The target is a DUF6396 domain-containing protein from Massilia.

Target sequence: MALAGAYLKAERCDAEEAMVMCAYKQGHGPAAYDLGVTARLFKNFAAALEYYQAGTRFGSKESAAALMFIFDTEEWSLRDKQDQVALREIGIMPDTERKSRYDQISDALDLNPDLKLIRLDQVLPLPPAELPTWKGIQDVIEPDPEGPPSY

Starting minibinder sequence: MFKAMIYILQGVIDQLDYEEKIKKFKRLDDIFIANDEEGLKELVAEIKEEYGDILEAAMKKFEEEHN

Folding the sequences together gives this model.
């Protein structure tokens, strides 16, 4: 029946998202960023933050910048009012310190996209977790291995 | 200015069909993250040509919400 054909064509968007999701699960930073952008477009801000956080761990400077802008006070003044309400409902508020930390991480990834940010969640746990103190970006970065670099 | 137009175009893009919405939003977001003023001018010109009435309404809504 022609009706079944119409339903199959409508599901093509789901197939494209599944392919990006596969790359994300493999640790692909640009895929995580893309999922975050898509989640934000459809107003799923909780998912967007999770994807951007994962993307930052994967070395995506764009994901770190996106998180920086989410906490930026000046961006909040320009943001659609309904989006502000949705962000507040999941515990997101303007936060100068979180903005500053993500800004520093974004700059570091711009210079060296191979940084290992294994302690990202310890220095920048997503709200509603409280923001712990840190000594600087060195608290996020894995120390160099002893001797020559290895992969 | 630059950032205001980013949020105005987001309002336009939110009203588009699913496939167009995703493509234009990803492009807009790349422009925003890179602070790409020339890319923004190009996207504005395209949206004005294709969706001029929607763009004008989005600009009025932005002014009302941020006056």
């Amino acid at each position: 029946m022609a009706l079944a054909g119409a339903y199959l064509k409508a599901e093509r968007c789901d197939a494209e998202e599944a392919m990006v999701m596969c790359a994300y699960k493999q640790g692909h930073g640009p895929a995580a960023y893309d999922l975050g952008v898509t989640a934000r477009l459809f107003k799923n801000f909780a998912a967007a933050l999770e994807y951007y956080q994962a993307g930052t761990r994967f070395g995506s400077k764009e994901s770190a910048a996106a998180l920086m802008f989410i906490f930026d006070t000046e961006e909040w003044s320009l943001r659609d009012k309904q989006d502000q309400v949705a962000l507040r409902e999941i515990g997101i508020m303007p936060d100068t310190e979180r903005k500053s930390r993500y800004d520093q991480i974004s700059d570091a990834l711009d210079l060296n996209p191979d940084l290992k940010l294994i302690r990202l969640d310890q220095v920048l746990p997503l709200p509603p977790a409280e923001l712990p103190t840190w000594k600087g970006i060195q608290d996020v970065i894995e120390p160099d291995p002893e001797g020559p670099p290895s992969y | 200015m630059f950032k205001a137009m980013i949020y105005i175009l987001q309002g336009v893009i939110d009203q588009l069909d699913y496939e167009e919405k995703i493509k234009k939003f990803k492009r807009l977001d790349d422009i925003f993250i890179a602070n790409d003023e020339e890319g923004l001018k190009e996207l504005v010109a395209e949206i004005k040509e294709e969706y001029g009435d929607i763009l004008e309404a989005a600009m009025k809504k932005f002014e009302e919400e941020h006056n």

All structures and effects described here come from computational prediction, and none has been confirmed by experiment.

The first step changes the binder to carry tryptophan in place of Tyr7, isoleucine in place of Lys21, serine in place of Ile22 and tryptophan in place of Glu65. It is predicted to impair binding. In the starting design, which remains the reference, Tyr7 hydrogen-bonds to target Glu75, while Lys21 and Ile22 rest on target Phe42. The variant cannot be placed reliably, so the cause is unclear.

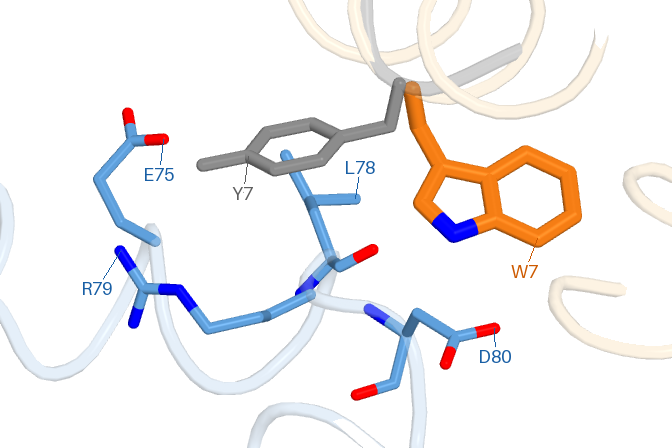
Tryptophan in place of binder Tyr7, overlaid on the earlier pose near target Glu75, Leu78 and Arg79, with the old side chain gray, the new one orange and target residues blue. Each close-up shows one of several predicted models, with close polar atoms joined by dashes; some don't hold up in repeat predictions, and the text doesn't count them.

With leucine in place of Phe25, on the binder's second helix, computed binding goes down. Phenylalanine lies across target Val37, Arg40 and Leu41. The variant has no dependable pose and is dropped, but this lone replacement suggests that the patch needs more than a smaller hydrophobic group.

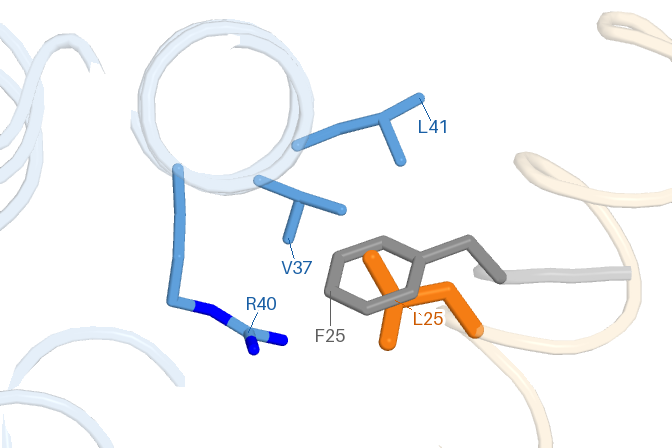
Leucine in place of binder Phe25, with target Val37, Arg40 and Leu41.

Tyrosine in place of Phe25, lysine in place of Asp29, asparagine in place of Asp30 and tryptophan in place of Phe62 are together predicted to be damaging. Binder Asp29 forms a salt bridge with target Arg40, which lysine might repel. Without a trustworthy pose that is conjecture, and the reference stands.

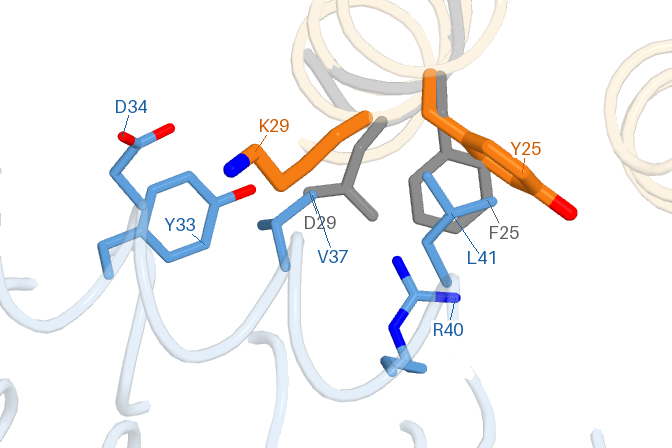
Lysine in place of binder Asp29 and tyrosine in place of Phe25, overlaid on the earlier pose near target Tyr33, Val37 and Arg40.

Next come glycine in place of Asp14, valine in place of Phe25 and asparagine in place of Asp30. Computed binding falls, and the set is discarded. Its placement is uncertain, but glycine cannot keep the salt bridge to target Lys43, and valine is much smaller than the ring it replaces.

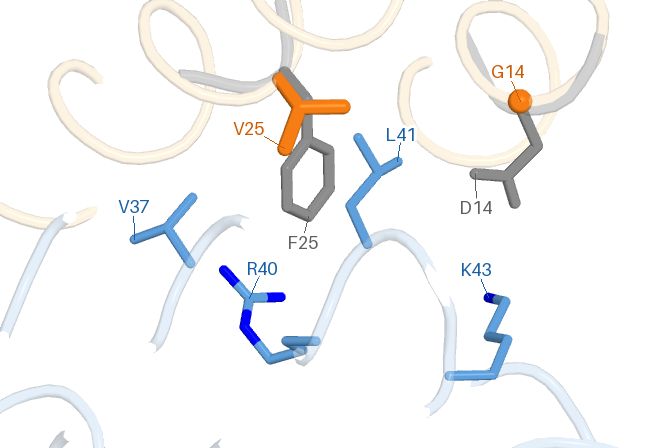
Valine in place of binder Phe25 and glycine in place of Asp14, overlaid on the earlier pose near target Val37, Arg40, Leu41 and Lys43.

Serine in place of Met1, leucine in place of Lys3 and serine in place of Asp29 are predicted to improve binding, giving a new reference. Binder Leu3 gives up a salt bridge to target Glu75 but packs against Glu74, Glu75 and Leu78. Binder Ser29 keeps contact with target Val37 while losing the bonds to Tyr33 and Arg40, and Ser1 makes no lasting contact. Binder Ile33 also gains packing against target Tyr33 and Ala66, so a closer fit may outweigh the lost charge pairs.

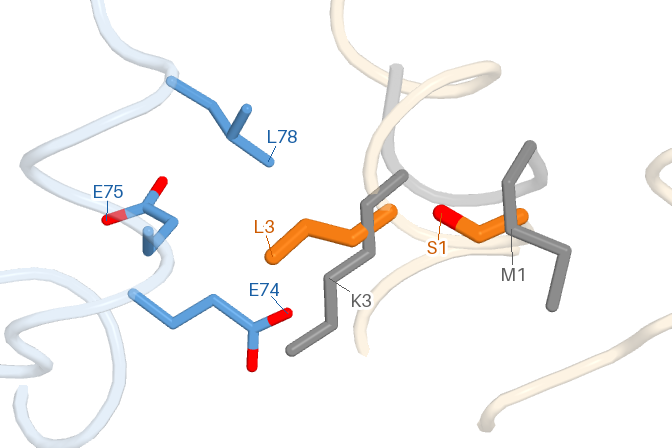
Leucine in place of binder Lys3 and serine in place of Met1, with target Glu74, Glu75 and Leu78.

Glycine in place of Ala4, isoleucine in place of Tyr18, methionine in place of Phe25 and valine in place of Phe32 are predicted to impair binding and are not kept. The set removes rings that cover target Phe42, Leu41 and Phe69. No reliable pose shows which loss matters.

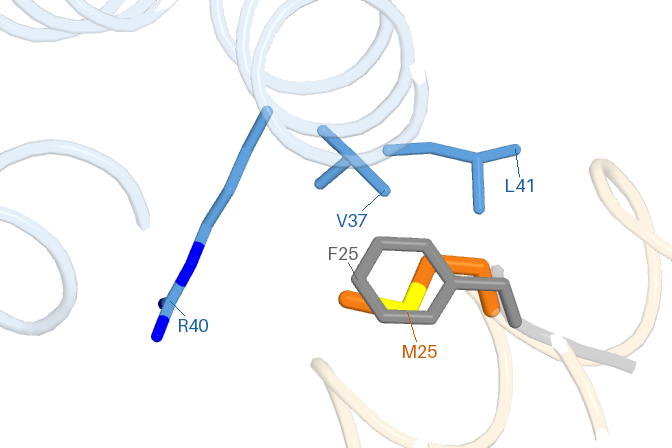
Methionine in place of binder Phe25, with target Val37, Arg40 and Leu41.

With alanine in place of Leu3, glutamate in place of Lys21, methionine in place of Ile22 and histidine in place of Lys26, computed binding drops sharply. The reference holds. Shortening Leu3 and losing the salt bridge from Lys26 to target Asp34 are plausible costs, though the variant's pose is too uncertain to tell.

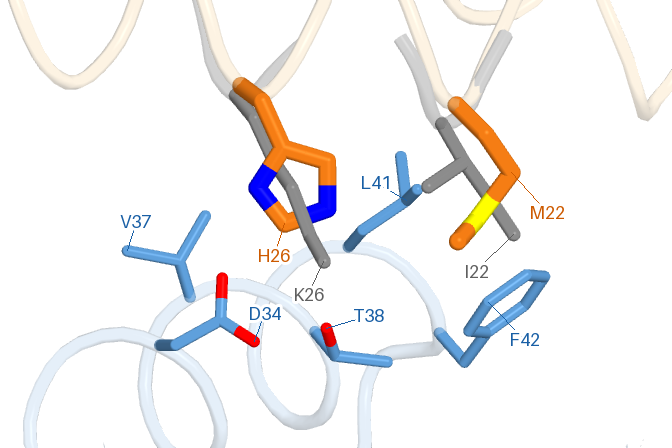
Histidine in place of binder Lys26 and methionine in place of Ile22, overlaid on the earlier pose near target Asp34, Leu41 and Phe42.

Glutamine in place of Phe32 is predicted to improve binding greatly, and this variant becomes the reference. The old ring packs against target Phe69 and Glu75. Glutamine still touches Phe69 and adds a hydrogen bond to Glu75, while binder Ser29 gains one to target Tyr33. A site bordered by both a ring and a carboxylate seems to suit a side chain with a carbon stem and a polar tip.

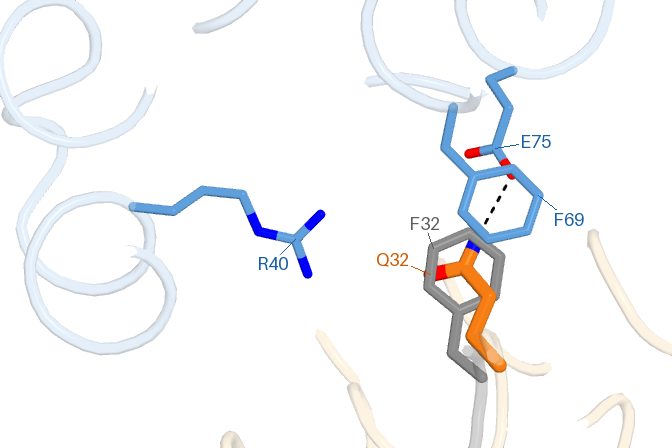
Glutamine in place of binder Phe32, with target Arg40, Phe69 and Glu75.

The next step puts asparagine in place of Tyr7, lysine in place of Glu19, serine in place of Lys24 and valine in place of Ile33. Computed binding goes up, and all are carried forward. Binder Asn7 keeps the hydrogen bond to target Glu75 and the contact with Leu78 but loses Arg79. Binder Val33 trades target Phe69 for Ala66, and binder Leu3 moves from target Leu78 to Phe69. Positions 19 and 24 stay clear of the target. Smaller side chains may let the helices settle better, though no single replacement can be credited.

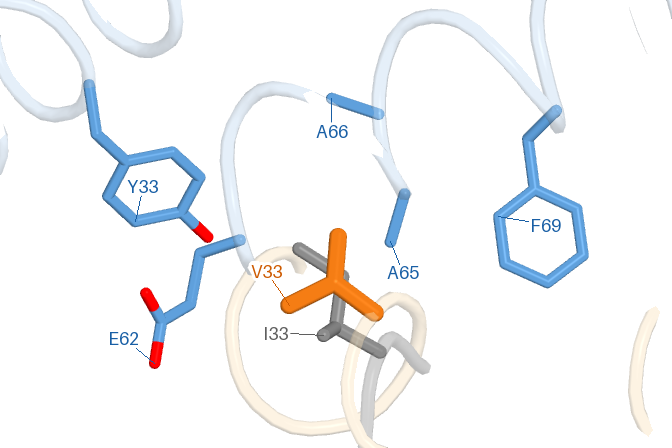
Valine in place of binder Ile33, with target Tyr33, Glu62, Ala65, Ala66 and Phe69.

Valine in place of Lys21, tyrosine in place of Phe25 and isoleucine in place of Ser29 are predicted to be very damaging and are left behind. Binder Val21 still meets target Leu41, and Tyr25 even adds a hydrogen bond to target Arg40. However, Ile29 cannot hydrogen-bond to target Tyr33, and the binder's salt bridges to target Lys43 and Asp80 disappear. Extra bulk at position 29 may disturb the fit.

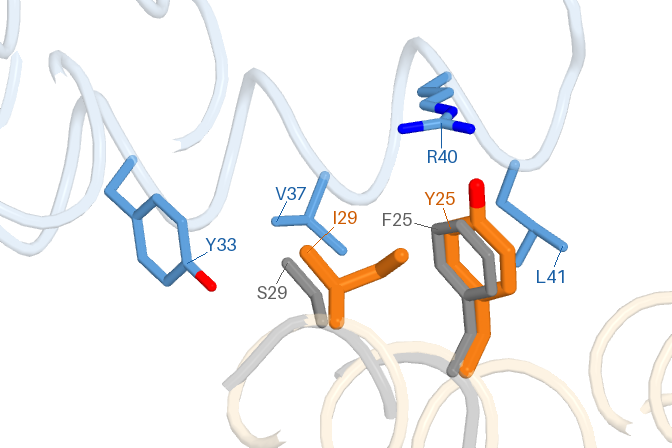
Tyrosine in place of binder Phe25 and isoleucine in place of Ser29, with target Tyr33, Val37, Arg40 and Leu41.

Alanine in place of both Gln10 and Val12, on the first helix, is predicted to be advantageous, and the reference is updated. Neither alanine holds a contact with the target. The hydrogen bond from binder Gln10 to target Arg40 is lost, as is the salt bridge from binder Asp14 to target Lys43. The contacts do not explain the gain, although alanine's preference for helices could contribute.

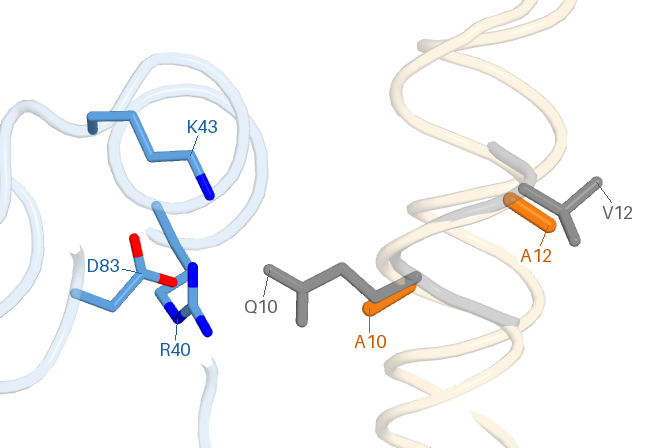
Alanine in place of binder Gln10 and Val12, with target Arg40, Lys43 and Asp83.

With methionine in place of both Phe25 and Glu65, computed binding goes down and the reference stays. Binder Met25 reaches only target Leu41, leaving Val37 and Arg40. On the fourth helix, Met65 removes a like-charge pairing with target Asp80 but loses the packing on Lys81. Reduced coverage at position 25 is a likely cost, consistent with the leucine result.

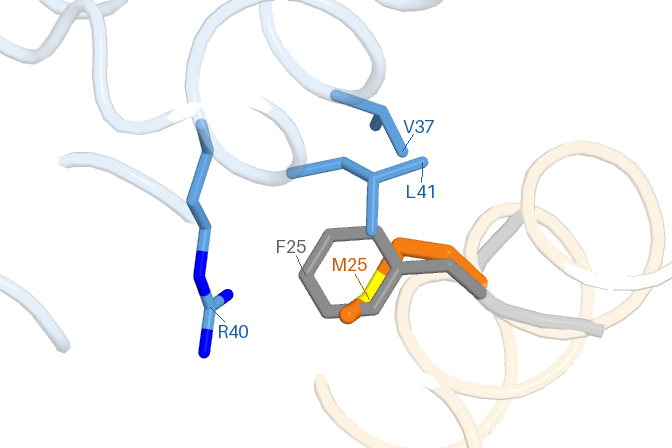
Methionine in place of binder Phe25, with target Val37, Arg40 and Leu41.

Arginine in place of Lys61 and serine in place of Glu65 are predicted to be tolerated, with about the same outcome as the reference, which is retained. Both the salt bridge from Lys61 to target Asp80 and the repulsion between Glu65 and that aspartate vanish. The effects may cancel, or this edge may matter little.

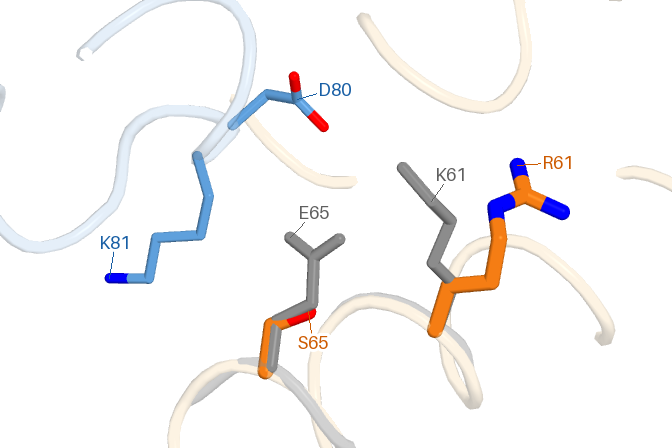
Serine in place of binder Glu65 and arginine in place of Lys61, with target Asp80 and Lys81.

Arginine in place of Leu3, leucine in place of Tyr18, glutamate in place of Lys19 and valine in place of Ile22 are predicted to impair binding and are not adopted. Binder Arg3 forms salt bridges with target Asp72 and Glu74 but leaves Phe69 and Glu75. Binder Leu18 and Val22 still touch target Phe42, and Glu19 makes no lasting contact. As in the earlier set that replaces Lys3, packing at position 3 may be worth more than charge pairing.

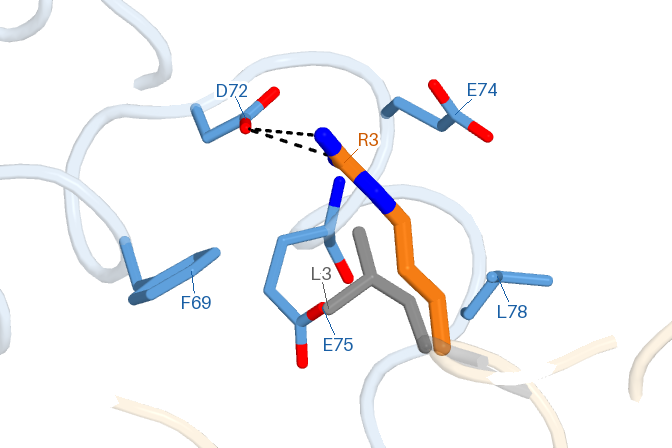
Arginine in place of binder Leu3, with target Phe69, Asp72, Glu74, Glu75 and Leu78.

With leucine in place of Asp14, phenylalanine in place of Tyr18, aspartate in place of Ser29 and glutamate in place of Asp30, computed binding declines, so the reference is unchanged. Binder Leu14 only grazes the target, Phe18 stays on target Phe42, and Asp29 regains its salt bridge to target Arg40. The longer Glu30, however, loses the hydrogen bonds that Asp30 makes with target Tyr33, which may be the larger effect.

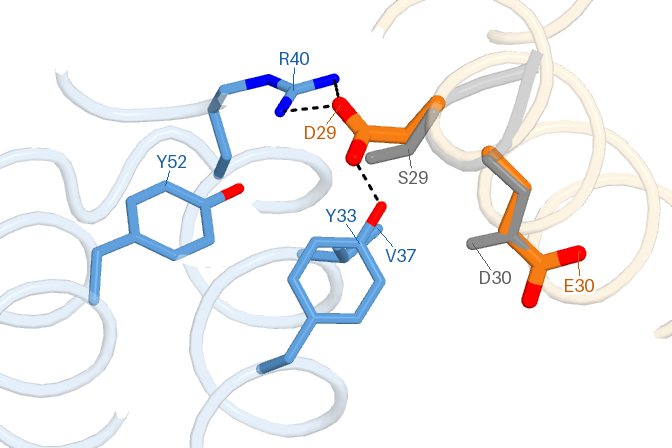
Aspartate in place of binder Ser29 and glutamate in place of Asp30, with target Tyr33, Val37 and Arg40.

Valine in place of Ser1, threonine in place of Asn7, glutamine in place of Tyr18 and glycine in place of Gln32 are predicted to impair binding severely and are dropped. Binder Val1 is clear of the target and Gln18 still meets target Phe42, but neither Thr7 nor Gly32 hydrogen-bonds to target Glu75. Losing those partners probably matters, and glycine may also weaken the second helix.

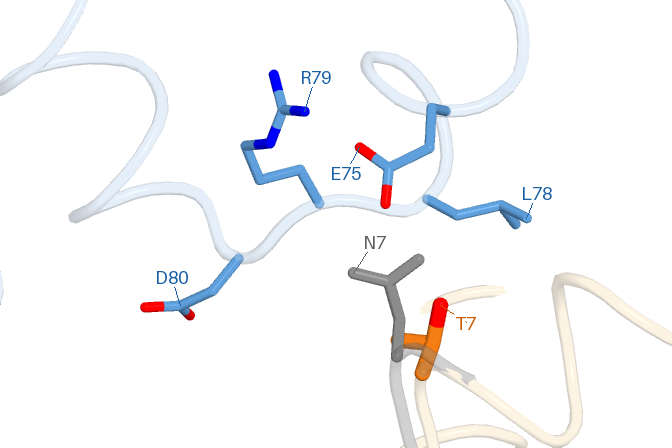
Threonine in place of binder Asn7, with target Glu75, Leu78 and Arg79.

Phenylalanine in place of Ser29 and methionine in place of Val33 send computed binding far down, and the reference holds. Binder Phe29 reaches target Arg40, and Met33 spreads onto target Tyr33 and Phe69. Yet the hydrogen bond from position 29 to target Tyr33 is lost, along with the backbone hydrogen bond between binder Asp30 and that tyrosine. The larger side chains appear to crowd this region.

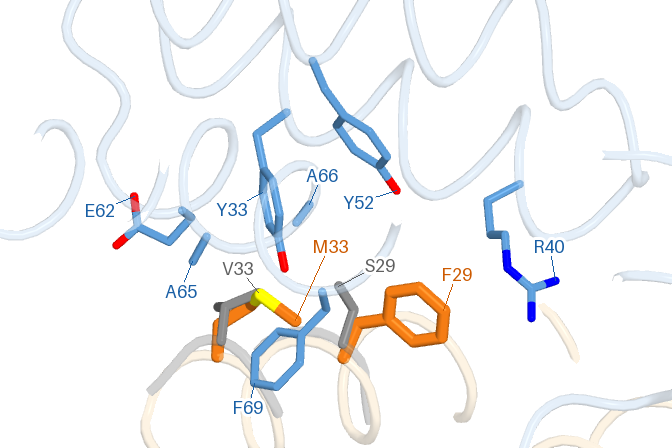
Methionine in place of binder Val33 and phenylalanine in place of Ser29, with target Tyr33, Arg40, Ala66 and Phe69.

Valine in place of Ala4, asparagine in place of Asp14, glutamate in place of Lys21 and arginine in place of Lys26 are predicted to be damaging and are not kept. Binder Val4 and Glu21 keep their contacts with target Leu78 and Leu41, respectively, and Asn14 sits clear. Binder Arg26 hydrogen-bonds to target Thr38, giving up lysine's salt bridge to Asp34 and its packing on Tyr33 and Val37. That exchange may account for the decline.

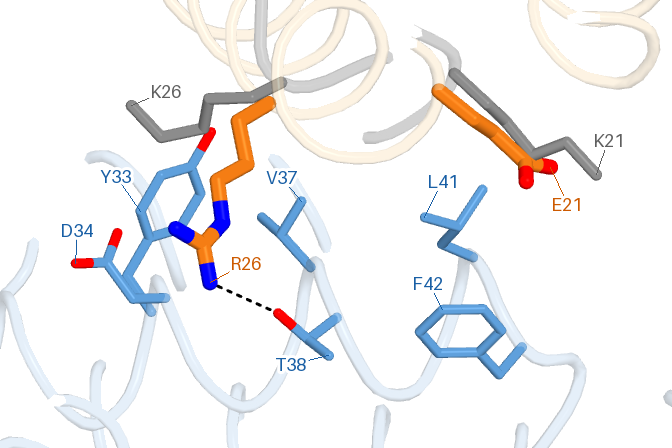
Arginine in place of binder Lys26 and glutamate in place of Lys21, with target Tyr33, Asp34, Val37, Thr38 and Leu41.

The best design overall is the reference set by the alanines at positions 10 and 12. It has a confidently modelled interface and is predicted to bind far better than the start.

Final sequence: SFLAMINILAGAIDQLDYKEKIKSFKRLSDIQVANDEEGLKELVAEIKEEYGDILEAAMKKFEEEHN

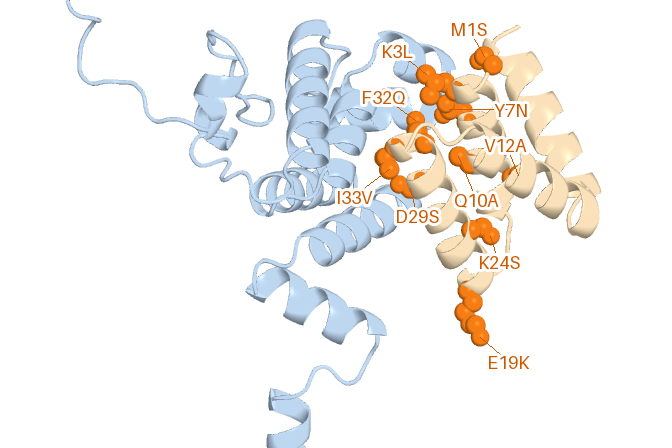
The whole final complex, with the target pale blue, the binder pale orange and side chains that differ from the start as orange spheres.

The predictions favor a binder whose second helix carries most of the interface. The clearest preferences, each tested alone, are phenylalanine at position 25 over target Val37, Arg40 and Leu41, and glutamine at position 32, touching target Phe69 and hydrogen-bonding to Glu75.

Evidence from combined replacements favors serine at 29 and aspartate at 30 to bond with target Tyr33, a compact valine at 33 over target Ala65 and Ala66, and lysine at 26 to pair with target Asp34. Binder Tyr18, Lys21 and Ile22 cover target Leu41 and Phe42. On the first helix, leucine at 3 packs by target Phe69, and asparagine at 7 offers target Glu75 another hydrogen bond.

The predictions argue against shrinking Phe25, adding bulk at 29 and 33, or removing the partners of target Tyr33 and Glu75. They give little reason to add salt bridges at the expense of close packing.